Our target is a C-N hydrolase superfamily protein, with this sequence: MKLLGYFRSLPTVSPNGGQLYSEVKGDVDDTHIALYARDIPDPTKFDRRVVAAANRYGDVIVVSARHHDKLMNAQLKRLKEVGVIETTHTREQGFIDNYGQWMSREEAAIVAREAGQTNQVRLKNTPFKELFSEDLY

Our starting design is a minibinder of 83 residues: MDKEFDKASKEHMELALSAVSAAKTVEEVKEVVRQFYKNLPLAANPGLTPKEREEGFNVSALRSIKVFEAARDKIKQLEREAQ

Predicted structure:
């Protein structure tokens, strides 16, 4: 088992689940956690990028490859049937980054452009510089 | 598909199904669903291609639907037992 280094925990964010960590570059103390790879890359070494389209209903974030695709809509329907959300009507549309953080369409456009995720040419350039999920695929 | 994501996603689903089965109240079932979705593994590894990421989301969505259907059935059972 290979030691990756010592890390401090970060606030947990959904929907990526689990705890996020930041590598400690200086002196290590007993508040820091040794992380060992099970062949998993150190997550703190990856640049921020957009990973999923998302709709937000309070503290519930529903994700898919594209807003309102068949699988997003199927998830929304079931969440309403169970009573976890009260409506399937769109509330907030945005994106999730690789750390599980919510982003507006405008914020995601900046992140995606800086990460090189957007297509070079899009017929549907928006004057408001908002990201649409089709820009990622 | 990312094998580590697939394993984590399957284990996450199986834990949620077990928690739904063990729930004693409708509100407990709803809370299992909320925690399941809050902690849902994503195919977010930066090394994945867009196609691999989309495939992972499709798998995750299908597994989530299985959990939600089990939750619905459990709620119906608990409601029958409470009369």
């Amino acid at each position: 088992m290979k030691l990756l280094g010592y890390f401090r925990s970060l606030p947990t964010v959904s929907p990526n689940g689990g705890q996020l960590y930041s590598e400690v570059k200086g002196d290590v103390d007993d508040t820091h956690i040794a992380l060992y790879a099970r062949d998993i890359p150190d997550p703190t070494k990856f640049d921020r990028r957009v990973v999923a389209a998302a709709n937000r209903y309070g503290d519930v974030i529903v994700v898919s490859a594209r807003h309102h695709d068949k699988l997003m809509n199927a998830q929304l329907k079931r969440l309403k049937e169970v009573g976890v959300i009260e409506t399937t009507h769109t509330r907030e549309q945005g994106f999730i980054d690789n750390y599980g953080q919510w982003m507006s369409r405008e914020e995601a456009a900046i992140v995606a452009r800086e990460a090189g995720q957007t297509n070079q040419v899009r017929l549907k350039n928006t004057p408001f510089k908002e990201l649409f999920s089709e820009d990622l695929y | 598909m990312d094998k580590e994501f697939d394993k984590a996603s399957k284990e996450h689903m199986e834990l949620a199904l077990s928690a739904v089965s063990a729930a004693k109240t409708v509100e407990e079932v709803k809370e299992v669903v909320r925690q399941f979705y809050k902690n849902l593994p994503l195919a977010a590894n930066p090394g994945l291609t867009p196609k691999e990421r989309e495939e992972g989301f499709n798998v995750s969505a299908l597994r989530s639907i299985k959990v939600f259907e089990a939750a619905r059935d459990k709620i119906k059972q608990l409601e029958r037992e409470a009369q």

The site combines strands, which offer target Val51, Val60 and Val63, with a helix carrying target Leu71, Gln75, Arg78, Leu79, Glu81 and Val82. Loops border both. The binder faces this surface with its second and third helices and the loop between them.

The structures here are all computed, so every effect on binding is a prediction rather than a measurement. Each round makes one mutation in the best binder so far, which we call the template.

We begin with serine in place of Glu69, and binding is presumably maintained. The glutamate forms a salt bridge with target Arg78, which serine hardly reaches. The binder shifts and its Phe57 picks up target Val63, perhaps offsetting the loss. We keep the glutamate.

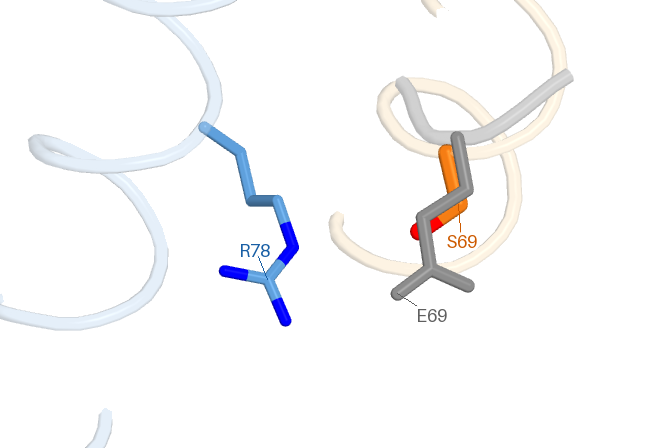
Serine in place of Glu69, with the old side chain gray, the new one orange and target Arg78 blue. Only one of the repeated predictions is pictured each time, with dashes for its possible hydrogen bonds; the text goes by what most predictions agree on, which may be fewer bonds.

Grafting lysine in place of Arg34 onto the template leaves its predicted grip about the same. The pose moves, but both side chains are long and positive, and both rest against target Val84. The template stands.

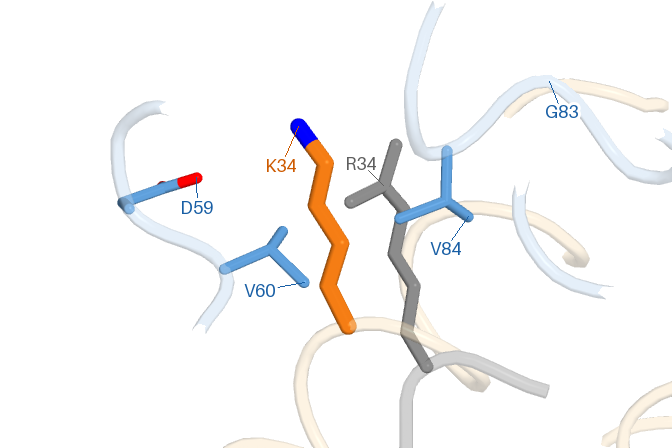
Lysine in place of Arg34, near target Asp59, Val60, Gly83 and Val84.

Our model estimates that valine in place of Asn39 diminishes binding. Neither residue holds a steady contact with the target. The binder repositions, its Lys38 gaining a salt bridge to target Asp59 while its Ala71 leaves target Val82. Valine branches close to the backbone and may suit this helix poorly, so Asn39 stays.

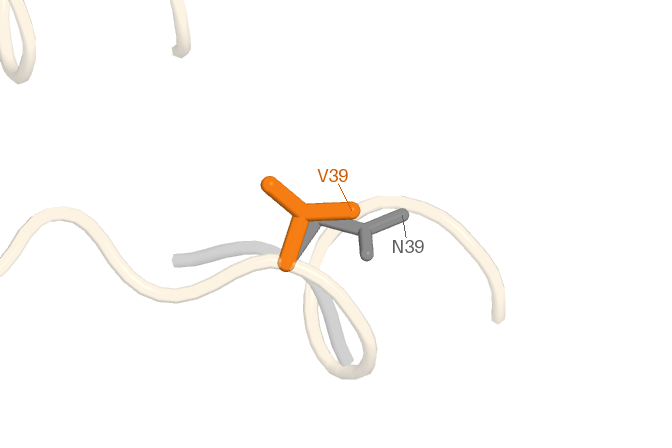
Valine in place of Asn39, with the old binder laid onto the new pose and no target residue near enough to draw.

With threonine in place of Lys38, binding is presumably unchanged. The lysine only grazes target Pro15, and threonine, in a shifted pose, finds no lasting partner. There seems little to lose here, and the mutation is not carried forward.

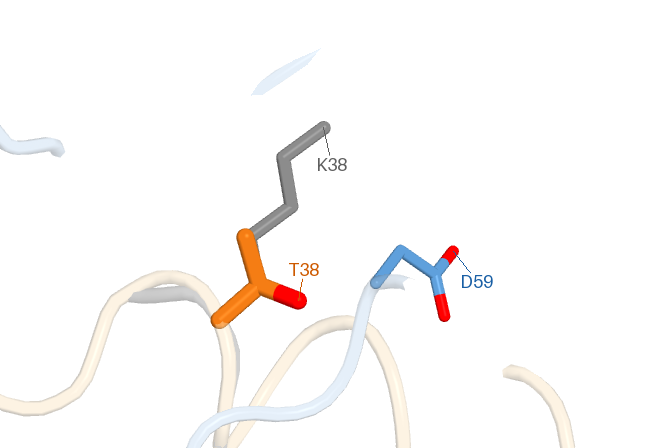
Threonine in place of Lys38, near target Asp59, with the old binder laid onto the new pose.

Putting glutamine in place of Arg34 improves the template's predicted grip. Contact with target Val84 persists, while the pose adjusts and binder Ile65 settles against target Gln75. Since lysine makes no difference, shedding the positive charge or shortening the side chain may be what helps. This becomes the template.

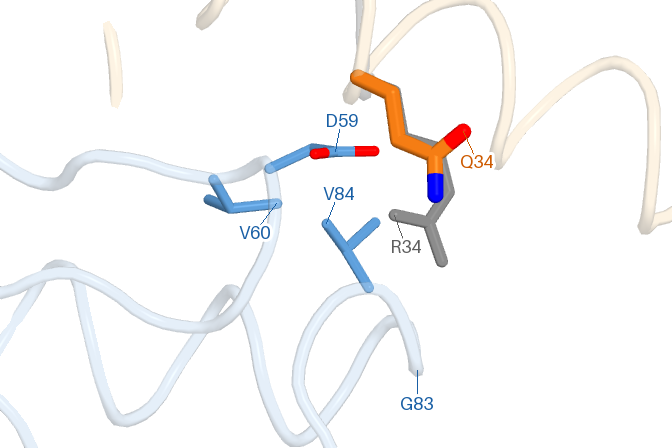
Glutamine in place of Arg34, near target Asp59, Val60, Gly83 and Val84.

By our model's estimate, tyrosine in place of Lys30 sharply diminishes binding. The lysine lies against target Gly83, and a bulky ring may not fit beside that loop. The variant cannot be placed reliably on the target, however, so that explanation is tentative. We retain Lys30.

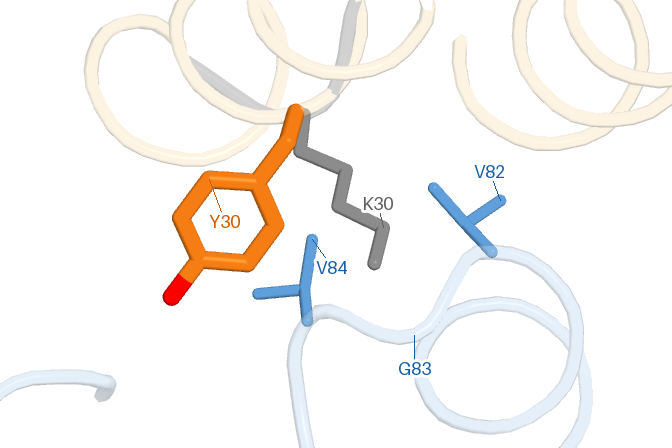
Tyrosine in place of Lys30, with the variant laid onto the earlier pose beside target Val82, Gly83 and Val84.

With tryptophan in place of Ala71, binding is presumably much reduced. Alanine's methyl group sits against target Val82, whereas tryptophan makes no stable contact. Some packing appears elsewhere, but binder Gln34 loses target Val84, binder Arg53 loses target Val51, and binder Tyr37 loses a hydrogen bond to the backbone of target Val63. The ring is probably too large for this spot, and alanine stays.

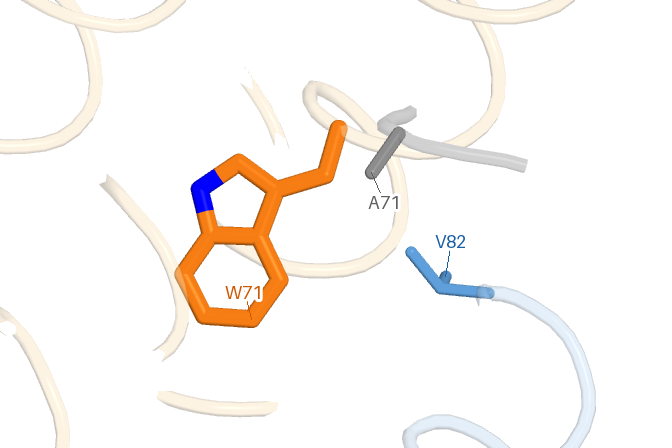
Tryptophan in place of Ala71, beside target Val82.

Grafting in aspartate in place of Glu69 tightens the modelled grip. Aspartate keeps the salt bridge to target Arg78 and also packs against that residue. Elsewhere, binder Ala8 meets target Pro11, and binder Ile65 lets go of target Gln75. Recall that serine gives up the bridge at no apparent cost, so the benefit may come from the snugger fit of a shorter acid more than from charge alone. Asp69 joins Gln34 in the template.

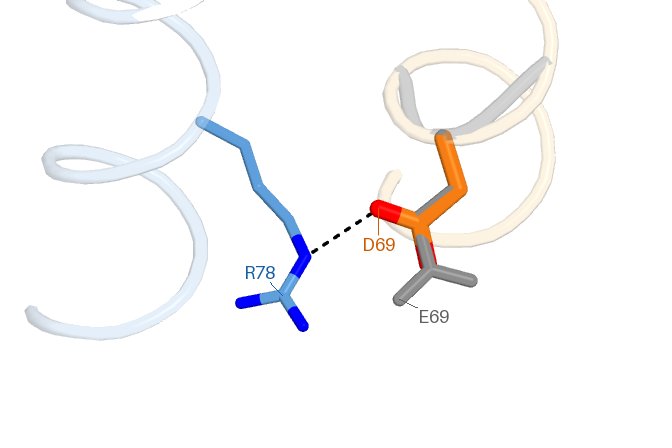
Aspartate in place of Glu69, beside target Arg78, with the old binder laid onto the new pose.

Our model estimates that methionine in place of Ala43 does little to binding. This loop alanine has no steady partner, and methionine merely brushes target Val51. Backbone hydrogen bonds form to target Asn16 and Arg49, but binder Ala44 comes away from target Val51. The changes may cancel, and the template stays as it is.

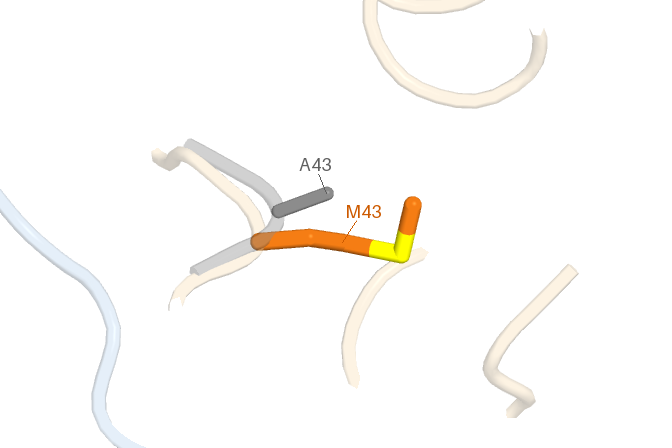
Methionine in place of Ala43, with no target residue close enough to show.

With alanine in place of Leu42, binding is expected to fall steeply. Leucine reaches from the binder's loop to target Val13, while alanine only skims target Asn98. The pose shifts, costing binder Tyr37 its hydrogen bond to target Val63 and binder Ala44 its contact with target Val51. Leucine looks like a hydrophobic anchor for the loop, and we keep it.

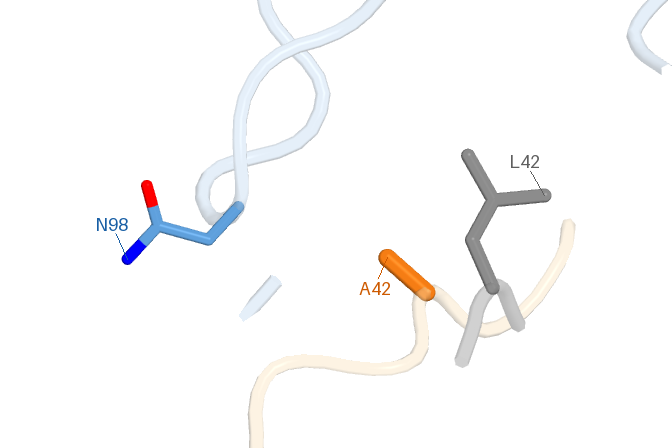
Alanine in place of Leu42, near target Asn98, with the old binder laid onto the new pose.

Putting tyrosine in place of Lys38 leaves the predicted grip much as it is. Lysine is at the fringe of target Ser14 and Pro15; tyrosine makes backbone hydrogen bonds with target Ser14 and Asn16 and leans on the latter. Meanwhile, binder Arg53 loses target Val51. New contacts need not add up to a net gain, and the template is unchanged.

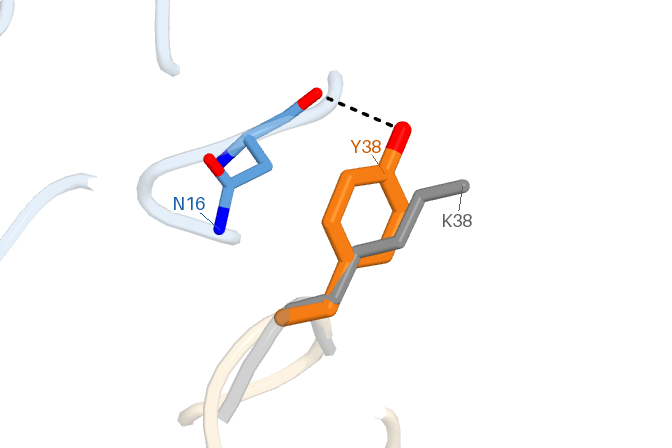
Tyrosine in place of Lys38, beside target Asn16.

Our model estimates that isoleucine in place of Arg53 weakens binding. Arginine packs against target Val51, although it sits near the like charge of target Arg49. Isoleucine removes that repulsion but makes only glancing contact with either, and binder Leu42 slips off target Val13. Arginine's reach may be worth more than its charge costs, so it remains.

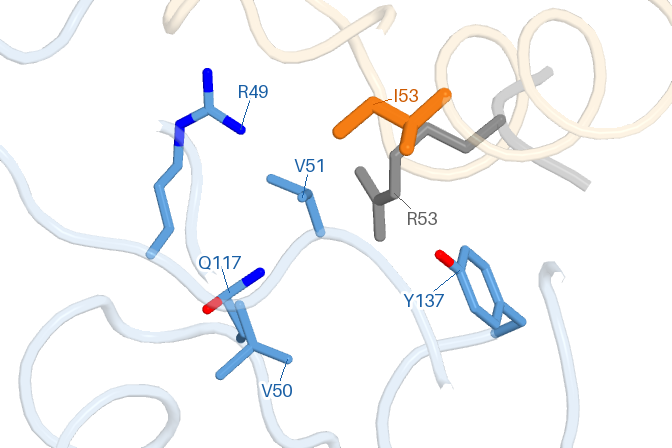
Isoleucine in place of Arg53, among target Arg49, Val50, Val51, Gln117 and Tyr137.

With glutamine in place of Leu40, binding is presumably reduced. Leucine lightly touches target Val13 and Ser14, and glutamine is just as loosely engaged with target Val63. Binder Leu42 again loses target Val13, which suggests that a polar residue here unsettles the loop. We set this mutation aside.

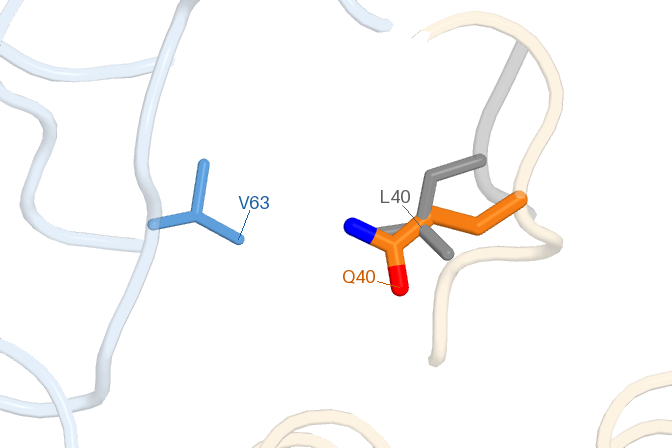
Glutamine in place of Leu40, near target Val63.

Grafting in leucine in place of Pro46 leaves the computed grip about level. Proline scarcely meets target Arg49 in this template, while leucine lies against target Asp47, Arg49 and Asn98. Those polar partners may offer little reward for a hydrophobic side chain. Proline stays.

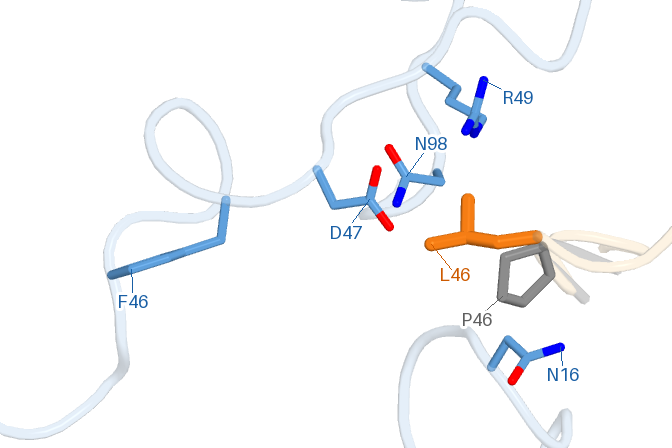
Leucine in place of Pro46, with target residues including Asp47, Arg49 and Asn98.

Our model estimates no real change in binding for methionine in place of Leu42. Methionine preserves the contact with target Val13 and extends to target Pro15 and Ile96. Set beside the alanine round, this suggests that the position needs a sizeable hydrophobic side chain, and that either will serve. The template keeps leucine.

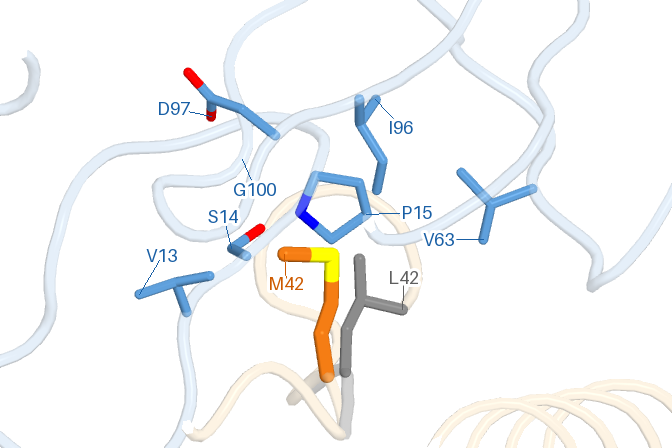
Methionine in place of Leu42, with target residues including Val13, Pro15 and Ile96.

With asparagine in place of Ser64, binding is presumably weakened. Serine is only just in reach of target Gln75, whereas asparagine presses against it and forms a hydrogen bond. But binder Ala61 loses its own contact with that glutamine, so the larger residue may crowd the meeting of the two helices. We stay with serine.

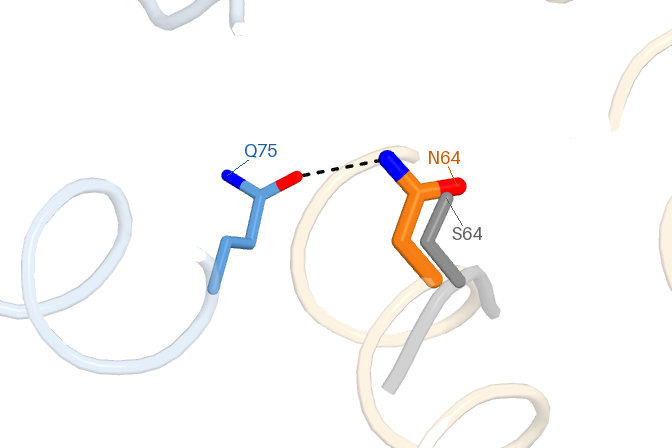
Asparagine in place of Ser64, beside target Gln75.

Putting phenylalanine in place of Asn39 leaves the predicted grip essentially unchanged. In this template asparagine grazes target Thr12 and Ser14, and the ring grazes only the serine. Bulk seems tolerated, which fits the idea that valine's trouble is its branching. The template stands.

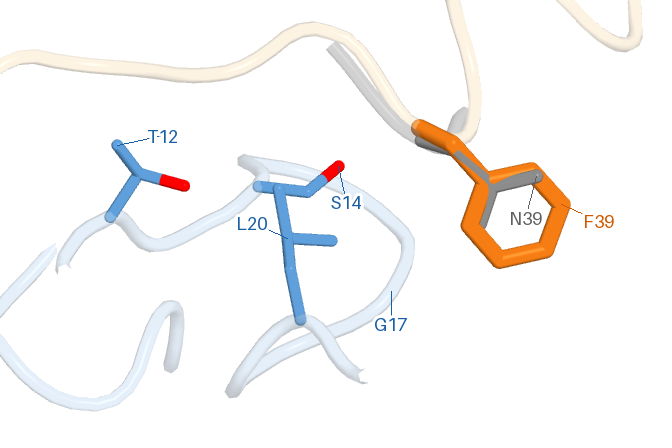
Phenylalanine in place of Asn39, near target Thr12, Ser14, Gly17 and Leu20.

Our model estimates that leucine in place of Tyr37 boosts binding. Tyrosine lies against target Val62 and Gln75, with hydrogen bonds to that glutamine and to the backbone of target Val63. Leucine trades all this for contact with target Leu79. As the pose shifts, binder Leu42 moves from target Val13 to Ile96, and binder Ile65 regains target Gln75. A compact hydrophobic residue may let the helices seat better, outweighing the lost hydrogen bonds. This mutation enters the template.

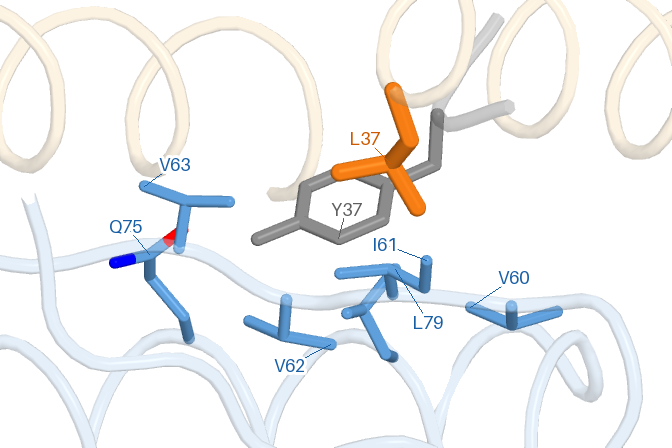
Leucine in place of Tyr37, among target Val60, Ile61, Val62, Val63, Gln75 and Leu79.

The best design overall therefore carries Gln34, Leu37 and Asp69, and is predicted to bind far better than the start, with a confidently modelled interface. Here is its sequence: MDKEFDKASKEHMELALSAVSAAKTVEEVKEVVQQFLKNLPLAANPGLTPKEREEGFNVSALRSIKVFDAARDKIKQLEREAQ

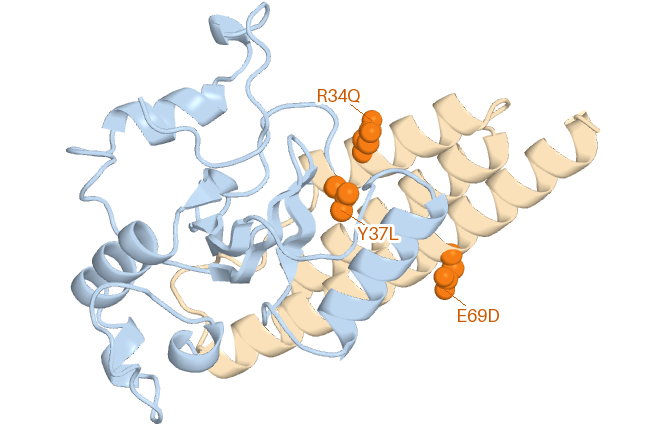
The whole final complex, with the target pale blue, the binder pale orange and the side chains that differ from the start as orange spheres.

So what does this target want from a binder? On the second helix, the predictions favor neutral Gln34 alongside Val33, both against target Val84, and compact, hydrophobic Leu37 against target Leu79. In the binder's loop, they favor leucine at position 40 and leucine or methionine at 42.

On the third helix, binder Phe57 covers target Val51, Ala52, Val63 and Ala65, while binder Ala61, Ile65 and Phe68 line the target's helix, though no round tests these four. The predictions favor a short acid at binder position 69, facing target Arg78, and the long arginine at 53, reaching target Val51. Binder Glu54 and Arg72 add modelled salt bridges to target Arg66 and Glu81, respectively.

The predictions disfavor large rings at binder positions 30 and 71, valine at 39, glutamine at 40, alanine at 42, isoleucine at 53 and asparagine at 64. On the whole, they favor side chains sized to let the binder sit closely over side chains that simply add hydrogen bonds.